Researcher: The target is a bacterial kinase, or possibly one domain of it: MELILFIGLQASGKSSFFQRRFAPTHVLVSKDLWPNARRKEARQQRCVAEALAEGKSVVVDNTHPTREQRAPLIALGHAQGASVIGFYFSSKLSDCLTRNAKRQGRARVPEVALFATAKLLRRPCREEGFDSLYRVTLGGEGDFVVEDWKEQEDDGRR

The starting binder is: DDNIRNFTKEEMADYFRRFARDYFKSKGADDDEIERRINHLWPKFQKFADFFFGEGPDYDFDDDFDWDDDDENEILLRVLKKFQ

A model of the two together, with the target as the first chain:
Amino acid sequence: MELILFIGLQASGKSSFFQRRFAPTHVLVSKDLWPNARRKEARQQRCVAEALAEGKSVVVDNTHPTREQRAPLIALGHAQGASVIGFYFSSKLSDCLTRNAKRQGRARVPEVALFATAKLLRRPCREEGFDSLYRVTLGGEGDFVVEDWKEQEDDGRR
Amino acid sequence: DDNIRNFTKEEMADYFRRFARDYFKSKGADDDEIERRINHLWPKFQKFADFFFGEGPDYDFDDDFDWDDDDENEILLRVLKKFQ
């Protein structure tokens, strides 16, 4: 039983990666599924807890830019006996801006949201409580390259 | 590392007010409209600045902010670009 957190900018490939790798076997939880809801964080926590209690594996497809936003989900996963897994989408801001500009309708976000998320985004680390961490890079033609997490020596944000 | 150039929340707020005033003036707003627009944007800027400095509630930046005003979005984007 797995709890998977996606981490990365808007338009970094998270939703496509879910569809290609996890849709047959994992329940999707995303704040984008509730565009009109209030207290989306609390609703997300309840949906994750319910799915894990039923023995289902879960993907939470949000940006998760900071340790503070990731910590409650990591704790919830461990409290339910799940393996907590992180996927960091390493797309550059410039690439995400280009992909976002091509999006249609409500999928496109204002550039200020991308810049703000990029400013706040912190690389995950195992000390946060992830049992496994992976890096995802978009390849050509919509392919994904998935690598084991490589720890950096940047300790300024722990 | 965005800590190389230290700045305070007050410095960010001062820049925000000056840029927002100039921005709305360039759009043809008079002084009364400029003050109304800045006062309307001010609470959103404060949440934005608090989140930027890690001092506010644990908001989801994408989903807890209303991004449907193009002028407000442009002003906040310029503030972000100024303070990298």
């Amino acid at each position: 039983m797995e709890l998977i957190l996606f981490i990365g900018l808007q338009a970094s490939g998270k939703s496509s990666f879910f569809q290609r790798r996890f849709a047959p076997t994992h329940v999707l939880v995303s704040k984008d599924l509730w565009p009109n809801a209030r207290r989306k964080e609390a609703r997300q926590q309840r949906c994750v807890a319910e799915a894990l209690a039923e023995g289902k594996s879960v993907v939470v497809d949000n940006t998760h830019p900071t340790r503070e936003q990731r910590a409650p989900l990591i704790a919830l996963g461990h409290a339910q006996g799940a393996s907590v897994i992180g996927f960091y989408f390493s797309s550059k801001l410039s690439d995400c801006l280009t992909r976002n500009a091509k999006r249609q309708g409500r999928a496109r976000v204002p550039e200020v949201a991308l810049f703000a998320t990029a400013k706040l985004l912190r690389r995950p680390c195992r000390e946060e409580g992830f049992d496994s961490l992976y890096r995802v890079t978009l390849g050509g033609e919509g392919d994904f390259v998935v690598e084991d997490w490589k720890e950096q020596e940047d300790d300024g944000r722990r | 590392d965005d800590n190389i150039r230290n700045f305070t929340k007050e410095e960010m707020a001062d820049y925000f007010r000056r840029f927002a005033r100039d921005y709305f003036k360039s759009k043809g707003a008079d002084d009364d409209e400029i003050e109304r627009r800045i006062n309307h944007l001010w609470p959103k800027f404060q949440k934005f600045a608090d989140f930027f400095f890690g001092e506010g509630p644990d908001y989801d930046f994408d989903d807890d902010f209303d991004w449907d005003d193009d002028d407000e979005n442009e002003i906040l984007l310029r503030v972000l670009k100024k303070f990298q």

Modeller: Structures and outcomes here are computed rather than measured, each outcome reflecting how two predicted interfaces compare in score.

Researcher: What comes of changing the binder's tryptophan 67 to phenylalanine, leucine 77 to alanine and lysine 81 to arginine?

Modeller: The variant is superior by the score and becomes the incumbent. The smaller ring at loop position 67 keeps target Val112 and Ala113 but leaves Pro110. Ala77, in helix 3, still touches target Val112 and Phe115 but no longer Glu111. Arg81 keeps lysine's contact with Phe115 and adds a salt bridge to Glu111. That charge pair may help, though no substitution is isolated.

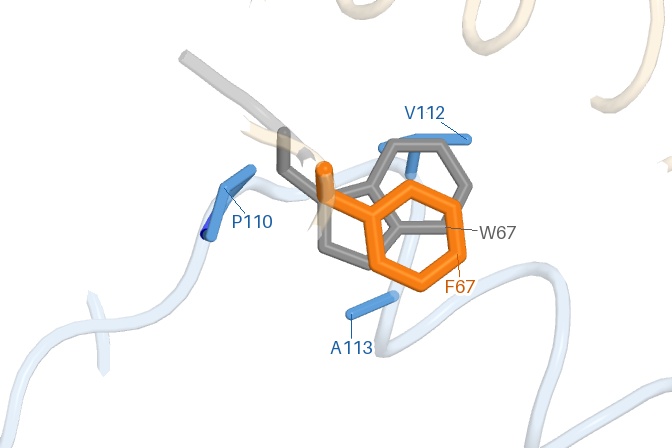
Tryptophan 67 (gray) to phenylalanine (orange), beside target Pro110, Val112 and Ala113 (blue). Each close-up shows one of several predicted models, with close polar atoms joined by dashes; some don't hold up in repeat predictions, and the text doesn't count them.

Researcher: How about asparagine 3 to glutamate, phenylalanine 61 to leucine and phenylalanine 67 to isoleucine?

Modeller: Far inferior by the score, with no reliable placement on the target. Binder Asn3 has no consistent contact, but Phe61 rests on target Ala116 and Leu120, and Phe67 on Val112 and Ala113. Smaller aliphatic groups may cover this nonpolar surface less well.

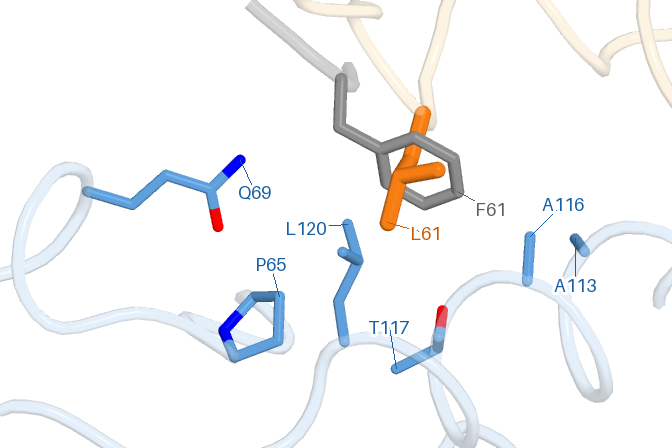
Phenylalanine 61 to leucine, near target Ala116 and Leu120.

Researcher: And phenylalanine 52 to asparagine?

Modeller: That alone is greatly inferior, and the binder's position becomes uncertain. Phe52, in helix 2, lies against target Lys119. Its ring probably covers the lysine's hydrocarbon stem, which a short, polar amide would do poorly.

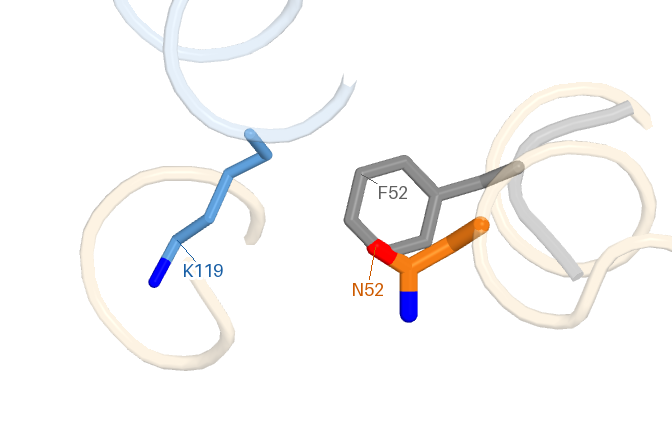
Phenylalanine 52 to asparagine, overlaid on the incumbent's pose beside target Lys119.

Researcher: What about asparagine 3 to lysine, leucine 76 to tyrosine and leucine 80 to valine?

Modeller: By the score, much inferior, without a dependable pose. In helix 3, Leu76 meets target Val112 and Leu80 meets target Phe115. Tyrosine could crowd the first contact, while valine, shorter and less suited to helices, could loosen the second.

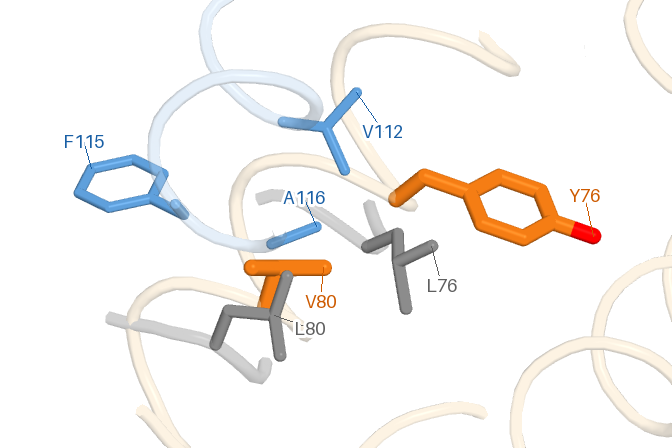
Leucine 76 to tyrosine and leucine 80 to valine, overlaid near target Val112, Phe115 and Ala116.

Researcher: How do tyrosine 59 to phenylalanine and phenylalanine 61 to proline fare?

Modeller: They are inferior, so the incumbent stays. The binder shifts, and loop residue 59, previously without a stable partner, takes Phe61's place on target Ala116 and Leu120. Pro61 meets target Pro65, Thr117 and Leu120. Binder Asp62 gains a hydrogen bond to target Thr63's backbone, while binder Asp63 loses one to target Lys40's. These trades single out neither substitution.

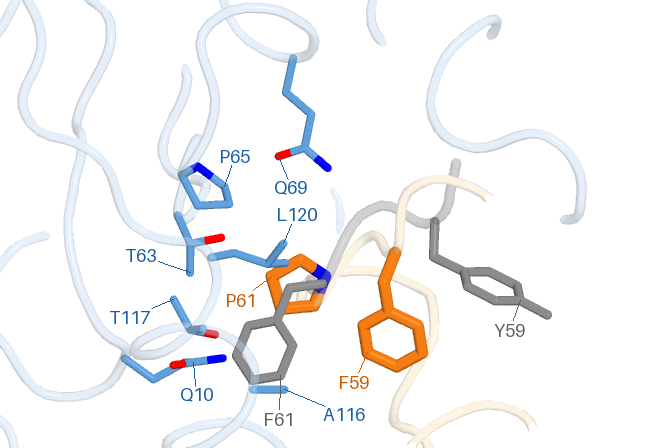
Tyrosine 59 to phenylalanine and phenylalanine 61 to proline, near target Pro65, Ala116, Thr117 and Leu120.

Researcher: What follows from aspartate 1 to glutamate, phenylalanine 52 to aspartate and aspartate 60 to arginine?

Modeller: A far inferior score, and no trustworthy placement. Binder Asp1 has no regular contact, but Asp60, in a loop, forms a salt bridge with target Lys31, which arginine would be expected to repel. Losing Phe52's ring may be enough anyway, given the asparagine result.

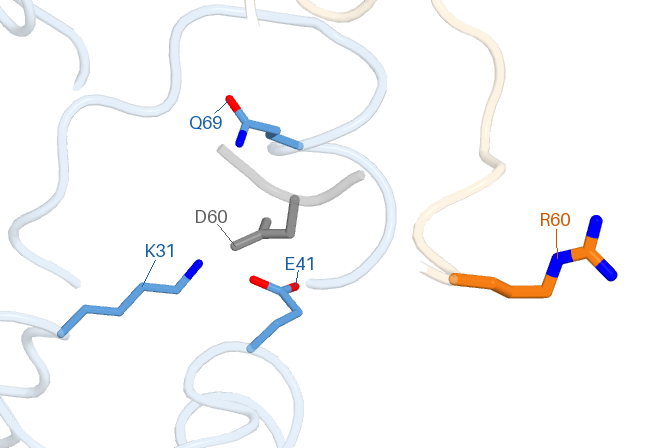
Aspartate 60 to arginine, overlaid near target Lys31, Glu41 and Gln69.

Researcher: And tyrosine 59 to phenylalanine by itself?

Modeller: It is far inferior, leaving the pose unresolved. Only a hydroxyl disappears, from a residue with no persistent target contact, so the contacts don't explain this.

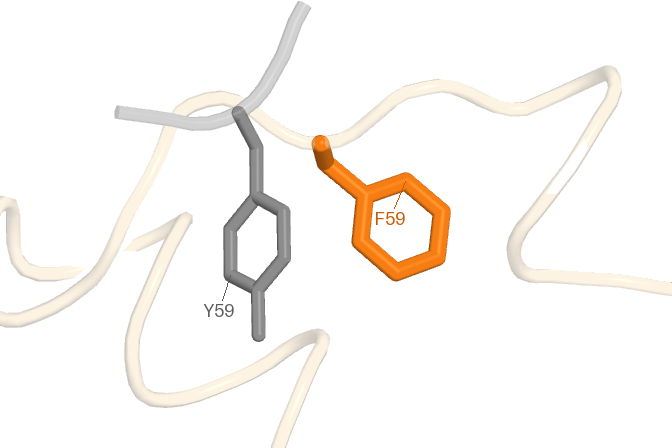
Tyrosine 59 to phenylalanine, with no target residue close enough to draw.

Researcher: What about phenylalanine 83 to glutamine with glutamine 84 to glutamate?

Modeller: This pair is superior by the score and is carried forward. The binder's tail lets go: residue 83 loses its backbone hydrogen bond to target Lys119, and residue 84 leaves target Phe115. At the other end, binder Asp1 now touches target Leu93. Polar residues may suit a free tail, but the contacts offer no clear reason for the gain.

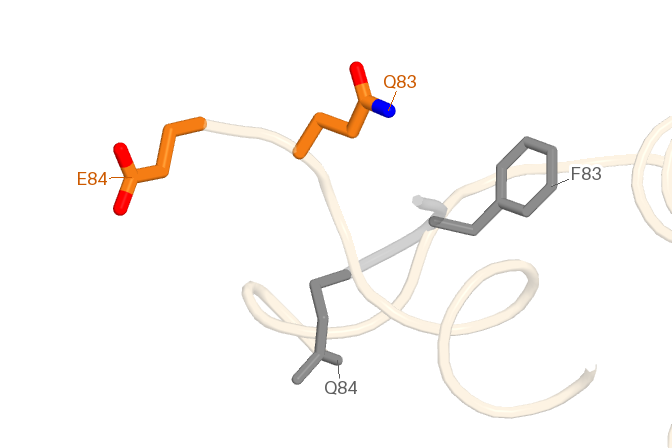
Phenylalanine 83 to glutamine and glutamine 84 to glutamate, with no target residue near enough to show.

Researcher: How does a round of phenylalanine 48 to leucine, aspartate 63 to serine and leucine 80 to methionine go?

Modeller: It comes out greatly inferior, with the binding position in doubt. Binder Phe48, in helix 2, touches target Val112 and Ala116, and Leu80 touches Val112 and Phe115. Binder Asp63 lies along target Arg39 and Lys40, hydrogen bonding to the latter's backbone. Either altered nonpolar packing or lost charge beside basic residues could be responsible.

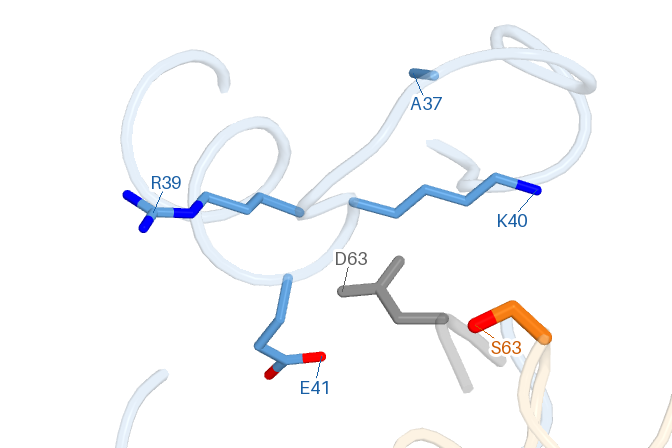
Aspartate 63 to serine, near target Arg39, Lys40 and Glu41.

Researcher: And phenylalanine 61 to aspartate with aspartate 62 to proline?

Modeller: About level by the score, so neither is kept. Asp61 abandons target Ala116 and Leu120 and takes over residue 62's salt bridge to target Lys31, though near the like-charged Glu41. Pro62 settles against target Pro65 and Thr117, and binder Asp63 switches its hydrogen bonding to target Thr63. The loop seems to compensate by redistributing its roles.

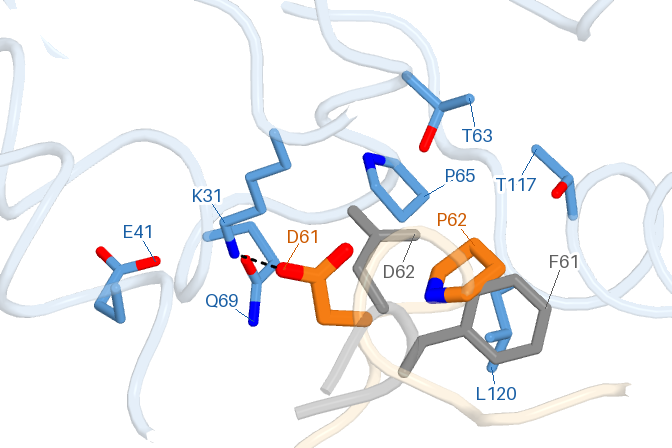
Phenylalanine 61 to aspartate and aspartate 62 to proline, near target Lys31, Glu41, Pro65 and Thr117.

Researcher: What of aspartate 1 to tryptophan, phenylalanine 51 to valine and arginine 81 to aspartate?

Modeller: The score rates them far inferior, and no convincing pose emerges. Aspartate at 81 would face target Glu111 with a like charge, valine in helix 2 may not reach target Leu120 as Phe51 does, and tryptophan adds bulk where Asp1 meets target Leu93. Any could contribute.

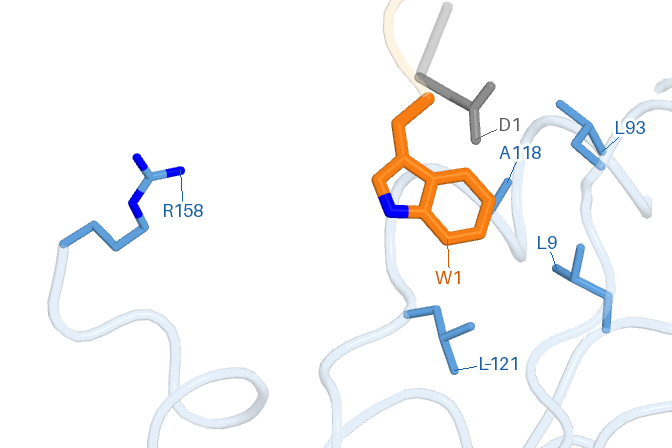
Aspartate 1 to tryptophan, near target Leu93, Ala118 and Leu121.

Researcher: Then isoleucine 4 to aspartate and phenylalanine 67 to tryptophan?

Modeller: Much inferior, and the placement is unreliable. Ile4, in the binder's opening loop, sits against target Leu93 and Phe115, a poor setting for a charge. Tryptophan restores the starting residue beside target Val112 and Ala113, so suspicion leans toward the aspartate.

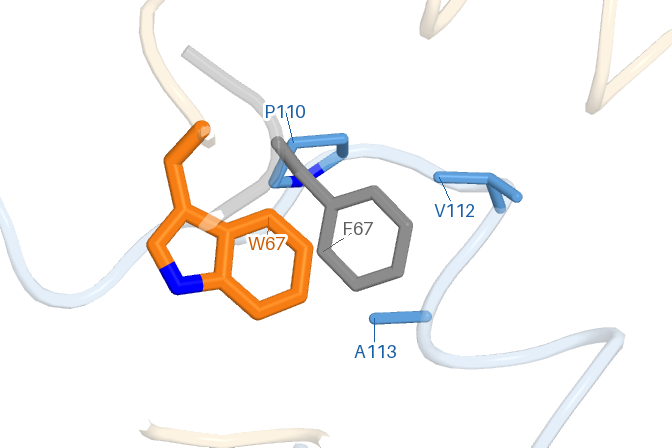
Phenylalanine 67 to tryptophan, beside target Pro110, Val112 and Ala113.

Researcher: What does isoleucine 4 to methionine do?

Modeller: It makes the design far inferior by the score. Met4 holds neither target Leu93 nor Phe115, and binder Asp1 and Asn3 also lose Leu93. Being nonpolar is apparently insufficient; isoleucine's compact, branched shape may anchor the whole segment.

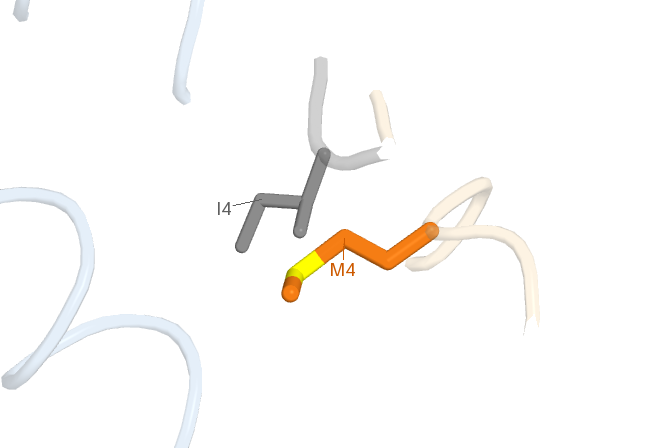
Isoleucine 4 to methionine, with no target residue within drawing range.

Researcher: And phenylalanine 61 to proline alone?

Modeller: Superior by the score, making it the incumbent. Proline gives up target Ala116, keeps Leu120 and adds Pro65 and Thr117. Binder Phe51 picks up target Ala116 and Lys119, and Asn3 hydrogen bonds to target Ser94's backbone, although binder Phe48 and Asp63 shed contacts. Proline may combine snug packing with a stiffer loop. Its earlier pairing probably suffers from the substitution at 59, though the tail also differs.

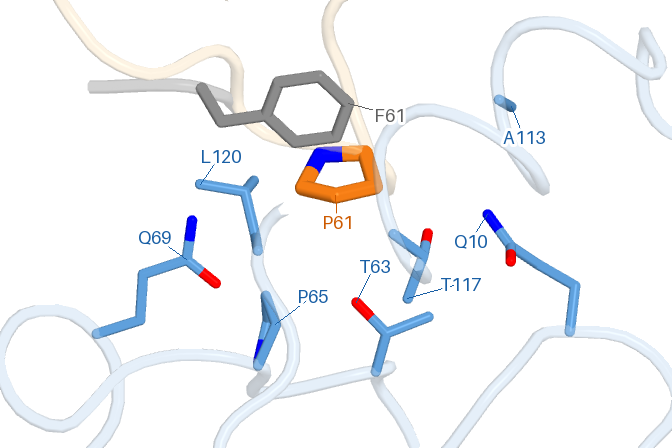
Phenylalanine 61 to proline, near target Pro65, Thr117 and Leu120.

Researcher: How about aspartate 1 to leucine and asparagine 3 to glutamine?

Modeller: They are inferior by a wide margin. Residue 1 moves from target Leu93 to Ala118. Gln3 loses asparagine's contacts with target Leu93, Ser94 and Leu97, including the hydrogen bond. The longer amide may fit poorly, or leucine may pull the segment away.

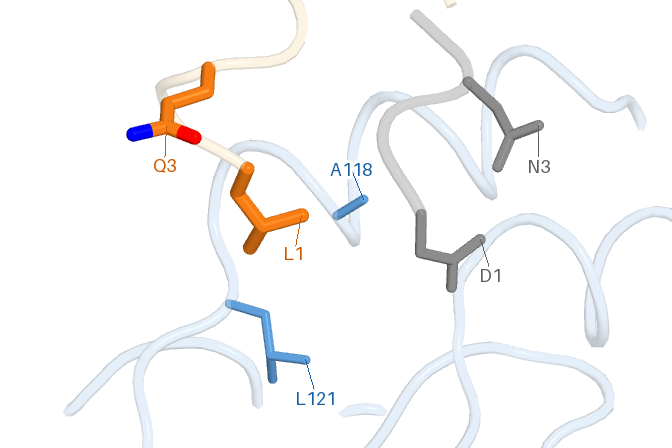
Aspartate 1 to leucine and asparagine 3 to glutamine, with target Ala118 and Leu121.

Researcher: Which design is best overall?

Modeller: The one carrying Pro61, Phe67, Ala77, Arg81, Gln83 and Glu84. It is far superior to the start by the score, with a confidently predicted interface: DDNIRNFTKEEMADYFRRFARDYFKSKGADDDEIERRINHLWPKFQKFADFFFGEGPDYDPDDDFDFDDDDENEILARVLRKQE

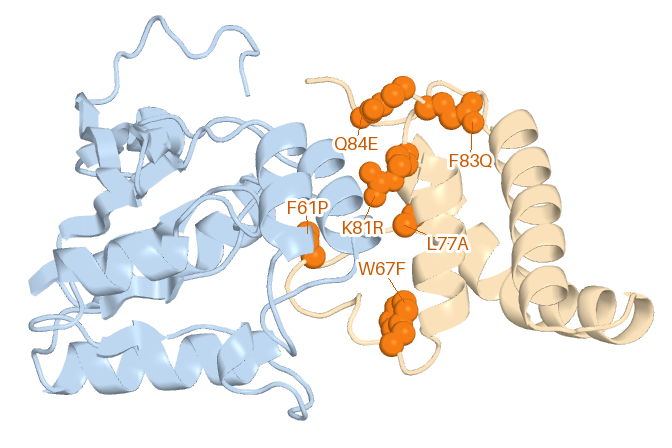
The final complex, with the target pale blue, the binder pale orange and side chains that differ from the start as orange spheres.

Researcher: What does this target want from a binder?

Modeller: The predictions favor nonpolar cover along the target helix bearing Val112, Phe115, Ala116, Lys119 and Leu120, supplied by binder Phe48, Phe51, Phe52, Phe65, Leu76 and Leu80. Single substitutions give the clearest support for a ring at 52, isoleucine at 4, proline at 61 and, for unclear reasons, tyrosine at 59.

Around that core, they favor complementary polar groups, though on less direct evidence: binder Arg81, Asp60 and Asp63 opposite target Glu111, Lys31 and Lys40 respectively, and a short amide at 3 beside target Ser94. They argue against reversing those charges, making 52 small and polar, or disturbing the opening loop's fit against target Leu93.